Point mutations in a minibinder designed against a Labrys DUF982 protein

The target was a DUF982 domain-containing protein from Labrys, possibly a single domain of it, with the sequence: MDKRNIMDTLPWSRPVQFETDVGSHRVLVSTEEAFHYLLNNWPSIPRPRFFDAKRACLDVLAGTGEPEDARTAFIAVCEEAHVHVTQ

The starting design was a 68-residue minibinder: MSEEEELRRIIRELRELGVRSEERYERYVEVAEELFSEGRFSLARRVARIYRREIDRELRRRLERRRR

In silico complex, binder last:
């Protein structure tokens, strides 16, 4: 069953799996999911990669950004926060 | 009535919904309001629609699970 061509809901070429808690993982497959996660887990003092990822996601939502760039930006958020990512 | 005025009404409605839910929903409204103040109305509307869709999904999920 296919989802239609909405750029922000289009699955990335590869999911991003990352650790949310000891023994707990989350998998994101699209820009919309990443945007939602960022807003729900926005820190009080955000580091630069949070802003970069928010911007990349908003660009995809606006139709001016590439979904794969948002994926890369989200991975950078995880790396900045020392979160283990399985690519 | 313009797209701008309709968007302002939608954001107000979402803010009222957010007040009764969780603090995280306010961040969606804050993003939409920021985009609105920057004149990026189409993007602000898209953010507001994503937020509304997610709230509706959560409420539906909770009602269905409440019946076991």
């Amino acid at each position: 069953m296919d989802k239609r061509n909405i750029m922000d809901t289009l699955p990335w070429s590869r999911p991003v799996q990352f650790e949310t808690d000891v023994g707990s993982h989350r998998v994101l497959v699209s820009t919309e999911e990443a945007f939602h996660y960022l807003l729900n887990n926005w820190p009080s003092i955000p580091r630069p990669r949070f802003f970069d990822a928010k911007r990349a996601c908003l660009d995809v939502l606006a139709g001016t950004g590439e979904p794969e760039d948002a994926r890369t930006a989200f991975i950078a958020v995880c790396e900045e926060a020392h979160v283990h990512v399985t690519q | 009535m313009s797209e701008e005025e309709e968007l302002r009404r939608i954001i107000r409605e979402l803010r009222e919904l957010g007040v009764r839910s969780e603090e995280r929903y306010e961040r969606y409204v804050e993003v939409a309001e920021e985009l609105f103040s920057e004149g990026r109305f189409s993007l602000a509307r898209r953010v507001a629609r994503i937020y509304r869709r997610e709230i509706d999904r959560e409420l539906r999920r909770r009602l269905e699970r409440r019946r076991r």

The site on the target was mostly helical. It combined hydrophobic residues (F35, L38, L39, F50, L58, L61, A62) with acidic (D8, E32, E33), basic (K54, R55) and other polar ones (N5, H36, N40), along with a loop bearing W42, S44 and P46. All structures and effects on binding reported here are computational predictions, not experimental measurements. Each mutant carried one mutation in the binder and was compared with the current lead, the best design up to that point.

The first mutation, E54->Y, lay in binder helix 3. No contacts could be assigned to the glutamate, because the starting design had no reliable placement on the target. The calculation strongly favored the mutant. The binder now took up a defined position, with Y54 lying against target E32, E33 and H36. A glutamate there would probably be repelled by the acidic pair, whereas tyrosine offers a broad, uncharged surface for packing. This mutant became the current lead, and Y54 was carried forward.

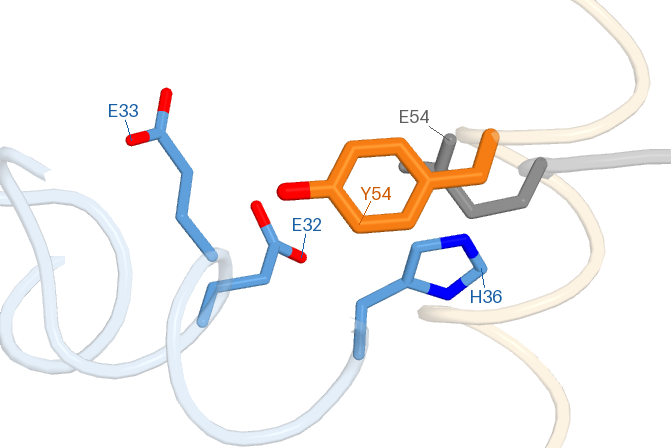
Binder mutation E54->Y beside target E32, E33 and H36, with the old side chain in gray, the new one in orange and target residues in blue. Here and below, any dashes link polar atoms that lie close in one sampled model; a bond that most other predictions lack is treated as absent in the text.

S21->A changed a serine in binder helix 1 that made no consistent contact with the target. It was strongly disfavored. The alanine did not engage the target either, and binder Y54 lost its packing against target E33. The contacts do not explain so large an effect, although the serine hydroxyl may have helped to shape the end of its helix.

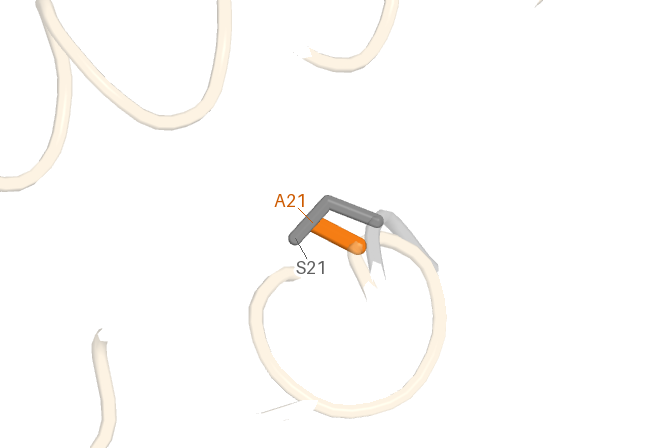
Binder mutation S21->A, with no target residue near enough to draw.

In binder helix 3, R57->E reversed the charge of another residue with no lasting partner on the target. The calculation disfavored this mutant by a wide margin. E57 formed no steady contact, and binder Y54 again came away from target E33. Since position 57 lies about one turn from Y54, a negative charge there may have been unwelcome near the target's acidic patch.

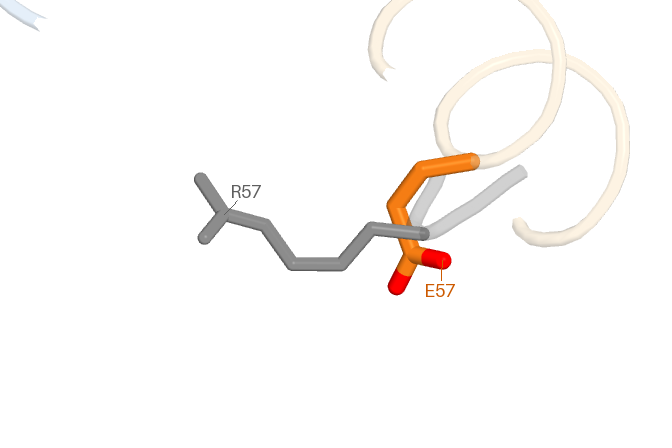
Binder mutation R57->E, with no target residue within drawing range.

R46->T replaced a helix 3 arginine that formed a salt bridge with target D8, packed against and hydrogen-bonded to target N5, and bonded to the target backbone at N5 and L61. The mutation was disfavored. Threonine only grazed target R4, and the contact between binder Y54 and target E33 was also lost. A short, neutral side chain presumably could neither reach the arginine's partners nor complement the charge of target D8.

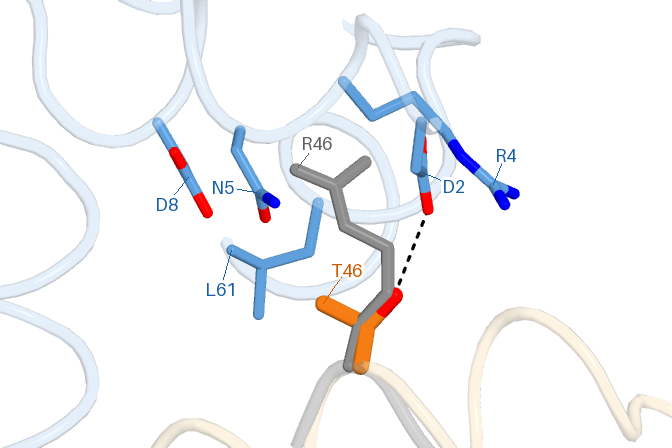
Binder mutation R46->T with target D2, R4, N5, D8 and L61.

R40->M altered a binder loop residue that only brushed target A62. The calculation disfavored it. The methionine had no stable contact, and the binder sat differently on the target. So light an original contact does not readily account for the result; the arginine may have mattered through its charge or its influence on the loop.

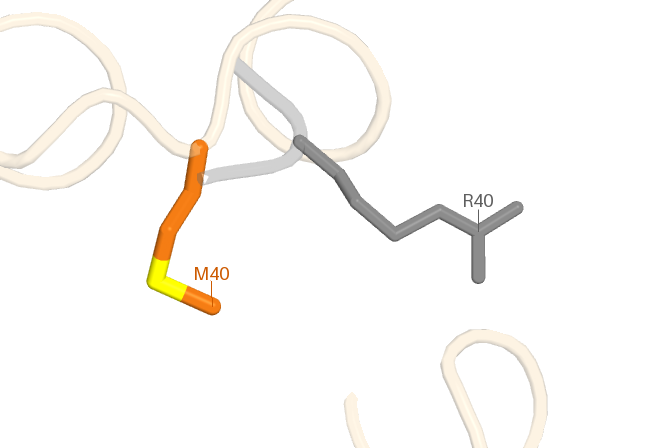
Binder mutation R40->M, with the current lead overlaid on the mutant's pose and no target residue close enough to show.

The mutation I50->N put an amide in place of a helix 3 isoleucine that rested against target E32 and L61. It was heavily disfavored, and the binder could no longer be placed with confidence. The likely cause was the loss of nonpolar packing against target L61, together with the cost of partly burying a polar group.

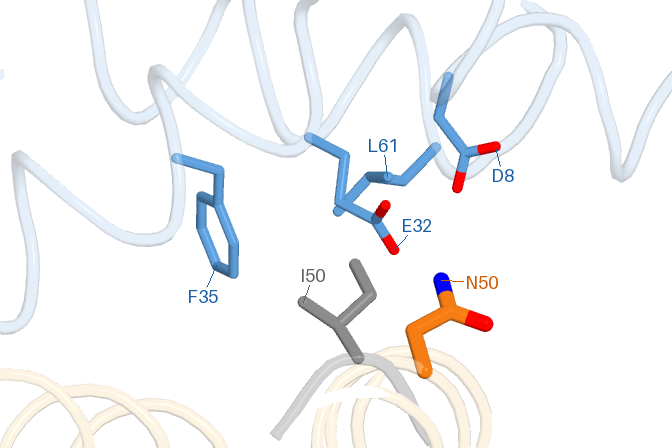
Binder mutation I50->N, overlaid on the current lead's pose, with target D8, E32, F35 and L61.

R24->I changed a residue in the loop before binder helix 2, where the arginine hydrogen-bonded to the backbone of target N40. This mutant was strongly disfavored by the calculation. No dependable binding arrangement emerged. An isoleucine side chain cannot form hydrogen bonds, and its branching close to the backbone may also have suited the loop poorly.

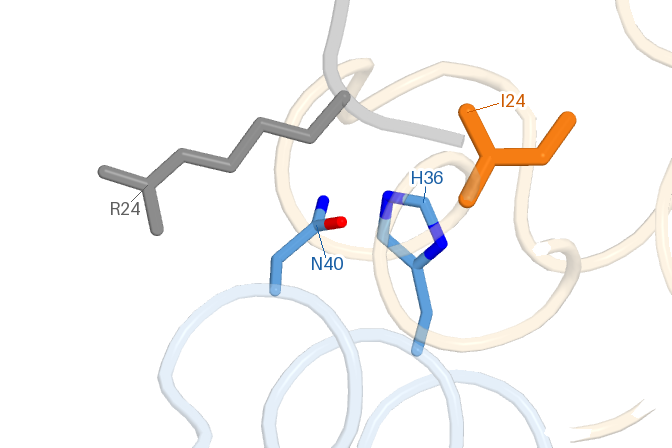
Binder mutation R24->I, overlaid on the current lead's pose, with target H36 and N40.

In binder helix 2, R27->I replaced an arginine that lay against target L39 and W42. The calculation strongly disfavored the change. The binder adopted another pose, in which I27 had no regular contact with the target. Although the arginine's partners were hydrophobic, a nonpolar replacement was not enough, which suggests that the position needed length, a polar tip or both.

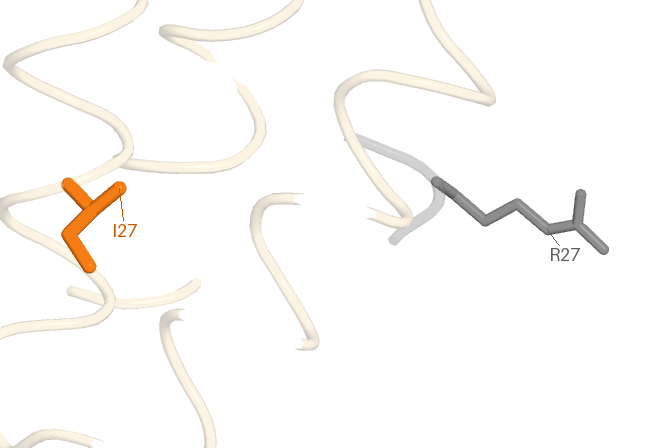
Binder mutation R27->I, with the current lead overlaid on the mutant's pose and no target residue in range.

Its neighbor in helix 2 was mutated in Y28->I. The tyrosine had packed against target H36 and L39 and hydrogen-bonded to H36. This mutant was disfavored by a large margin. The binder shifted, leaving I28 without a steady partner. Isoleucine kept hydrophobic character but lacked the flat ring and hydroxyl that probably suited target H36.

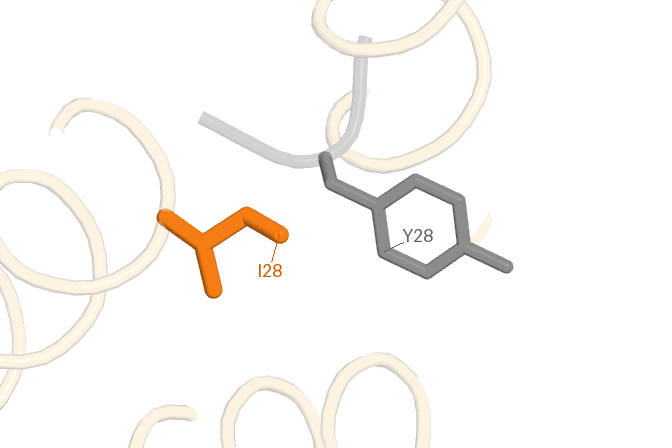
Binder mutation Y28->I, with the current lead overlaid on the mutant's pose and no target residue near enough to draw.

V47->A trimmed a helix 3 valine that touched target F35. The calculation heavily disfavored it and gave no reliable pose. Removing the valine's methyl groups probably left a gap beside the aromatic ring, implying that the fit there had little slack.

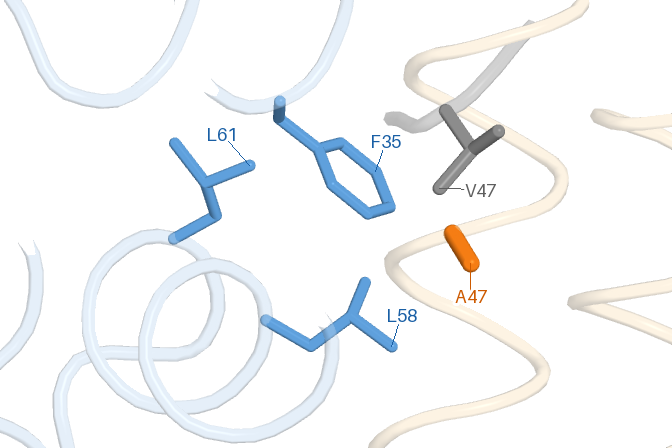
Binder mutation V47->A with target F35, L58 and L61.

One turn earlier in the same helix, L43->R replaced a leucine nestled against target L58, L61 and A62. The mutant was strongly disfavored, and its position on the target became uncertain. These nonpolar side chains offer nothing to offset a charge, so stripping water from an arginine among them was probably costly.

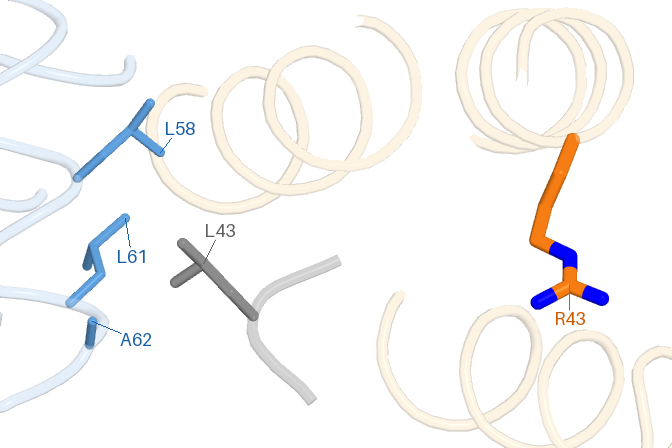
Binder mutation L43->R, overlaid on the current lead's pose, with target L58, L61 and A62.

Y28->E substituted an acid for the helix 2 tyrosine that contacted target H36 and L39. The calculation strongly disfavored this mutation, and no well-defined complex resulted. Glutamate can in principle hydrogen-bond to histidine, but it is a poor partner for leucine. Taken with Y28->I, this suggested that neither polarity nor aliphatic bulk alone could stand in for tyrosine.

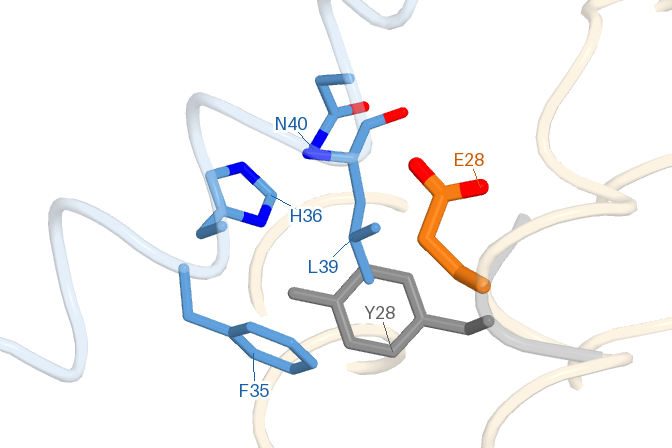
Binder mutation Y28->E with target F35, H36, L39 and N40.

R46->E reversed the charge of the helix 3 arginine that engaged target N5, D8 and the L61 backbone. It was heavily disfavored. Unlike the threonine mutant, this one had no trustworthy pose. Beyond removing the arginine's hydrogen-bond donors, glutamate probably turned the attraction to target D8 into repulsion.

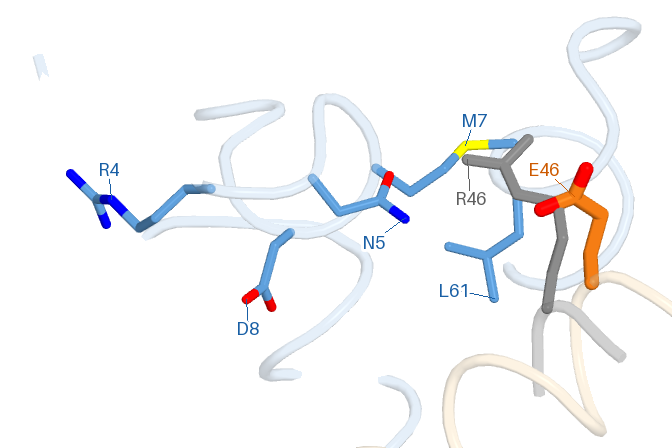
Binder mutation R46->E with target R4, N5, M7, D8 and L61.

R46->D placed a shorter acid at the same position, again replacing the salt-bridge partner of target D8. The calculation strongly disfavored it and could not settle on a placement. Both acids thus fared worse than neutral threonine, consistent with a charge penalty on top of the lost contacts.

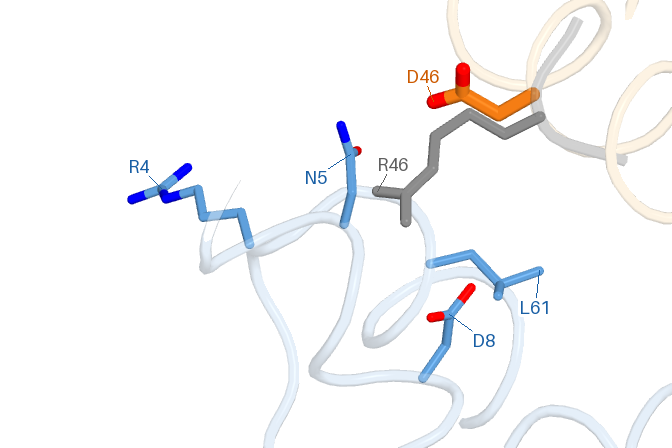
Binder mutation R46->D, overlaid on the current lead's pose, with target R4, N5, D8 and L61.

L43->F enlarged the helix 3 residue facing target L58, L61 and A62 while keeping it hydrophobic. This mutant was disfavored by a wide margin, and its docking was unresolved. The rigid ring may have been too bulky, or too differently shaped, for the space that leucine filled.

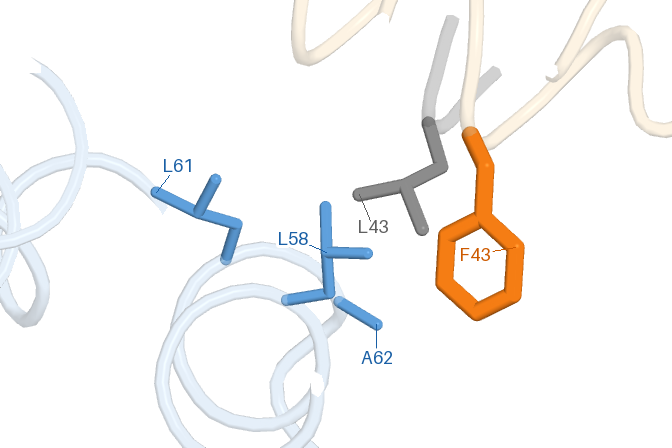
Binder mutation L43->F, overlaid on the current lead's pose, with target L58, L61 and A62.

L43->A instead shortened the leucine that met this patch. The calculation strongly disfavored it, again without a reliable pose. Alanine was probably too small to reach target L58 and L61. Together, the arginine, phenylalanine and alanine mutants pointed to a need for both nonpolar character and a size close to that of leucine.

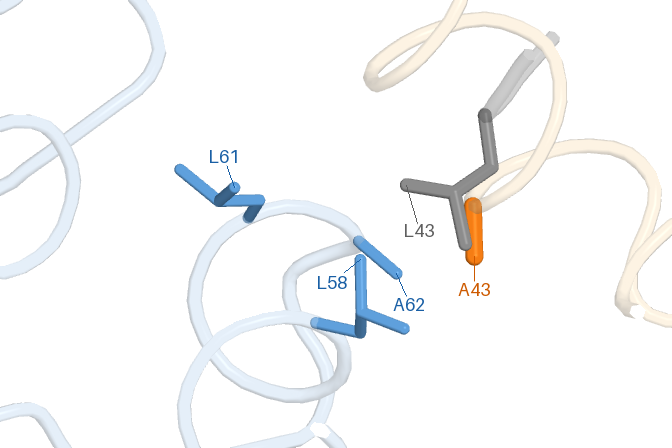
Binder mutation L43->A with target L58, L61 and A62.

R24->N put a small, neutral amide in place of the loop arginine that hydrogen-bonded to the backbone of target N40. The mutant was strongly favored by the calculation. N24 kept that bond, and new hydrogen bonds appeared nearby, from binder E23 to target N40 and from binder R27 to the target backbone at L38 and W42. Unlike isoleucine, asparagine retained a hydrogen-bonding side chain, and its compactness may have let the loop and the start of helix 2 settle closer to the target. This mutant became the current lead.

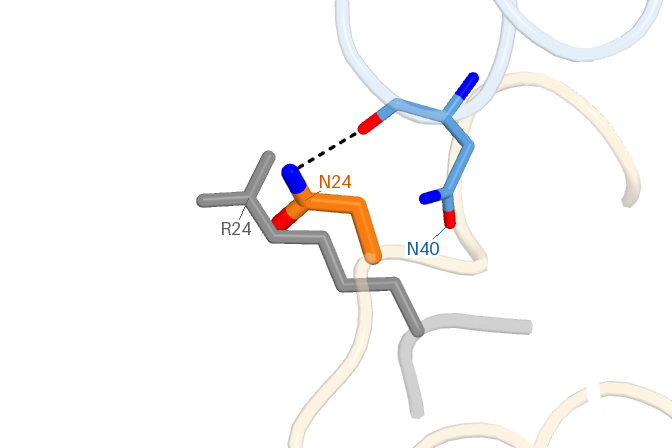
Binder mutation R24->N with target N40.

The best design overall therefore carried E54->Y and R24->N. The calculation strongly favored it over the starting design and predicted its interface with confidence. Its sequence was: MSEEEELRRIIRELRELGVRSEENYERYVEVAEELFSEGRFSLARRVARIYRRYIDRELRRRLERRRR

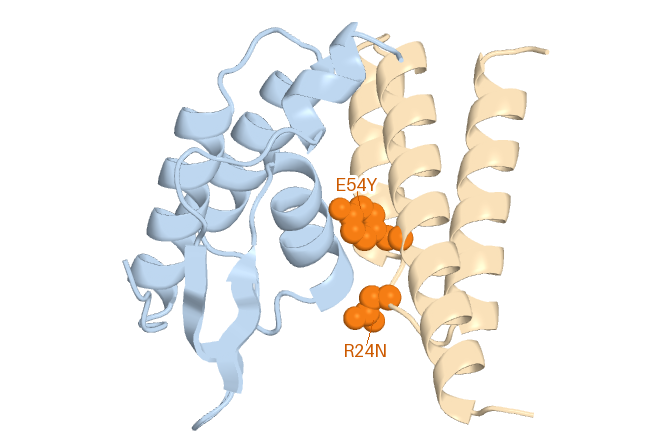
The whole final complex, with the target in pale blue, the binder in pale orange and the side chains introduced by E54->Y and R24->N as orange spheres.

Against this target, the predictions favored a closely fitted hydrophobic center built from binder helices 2 and 3. It called for leucine at position 43 against target L61 and A62, valine at 47 against target F35, and isoleucine at 50 against target L61 and E32. Tyrosines served where packing and hydrogen bonding met. In the final model, binder Y28 lay against target F35, H36 and L39 and bonded to H36, while binder Y54 covered target E32, E33 and H36 and bonded to E32.

Around that center, the predictions favored polar side chains of suitable reach: arginine at binder position 46 for target N5, D8 and the L61 backbone, arginine at 27 for the target backbone at L38, W42 and S44, and the shorter asparagine at 24 for the backbone of target N40. Other modelled contacts went untested by mutation. These were binder E23 with target N40, binder V31 with target L39, K54 and L58, binder Y51 with target H36, and salt bridges from binder E38 and R53 to target R55 and E32, respectively.

The predictions argued against acids at binder positions 28, 46, 54 and 57, isoleucine at 24, 27 or 28, and changes of size or polarity in the hydrophobic center. They also preferred binder S21 and R40 to the replacements tried, even though neither had much contact with the target and R40 ended up near the like charge of target R55. A position with little direct contact was therefore not necessarily free to change.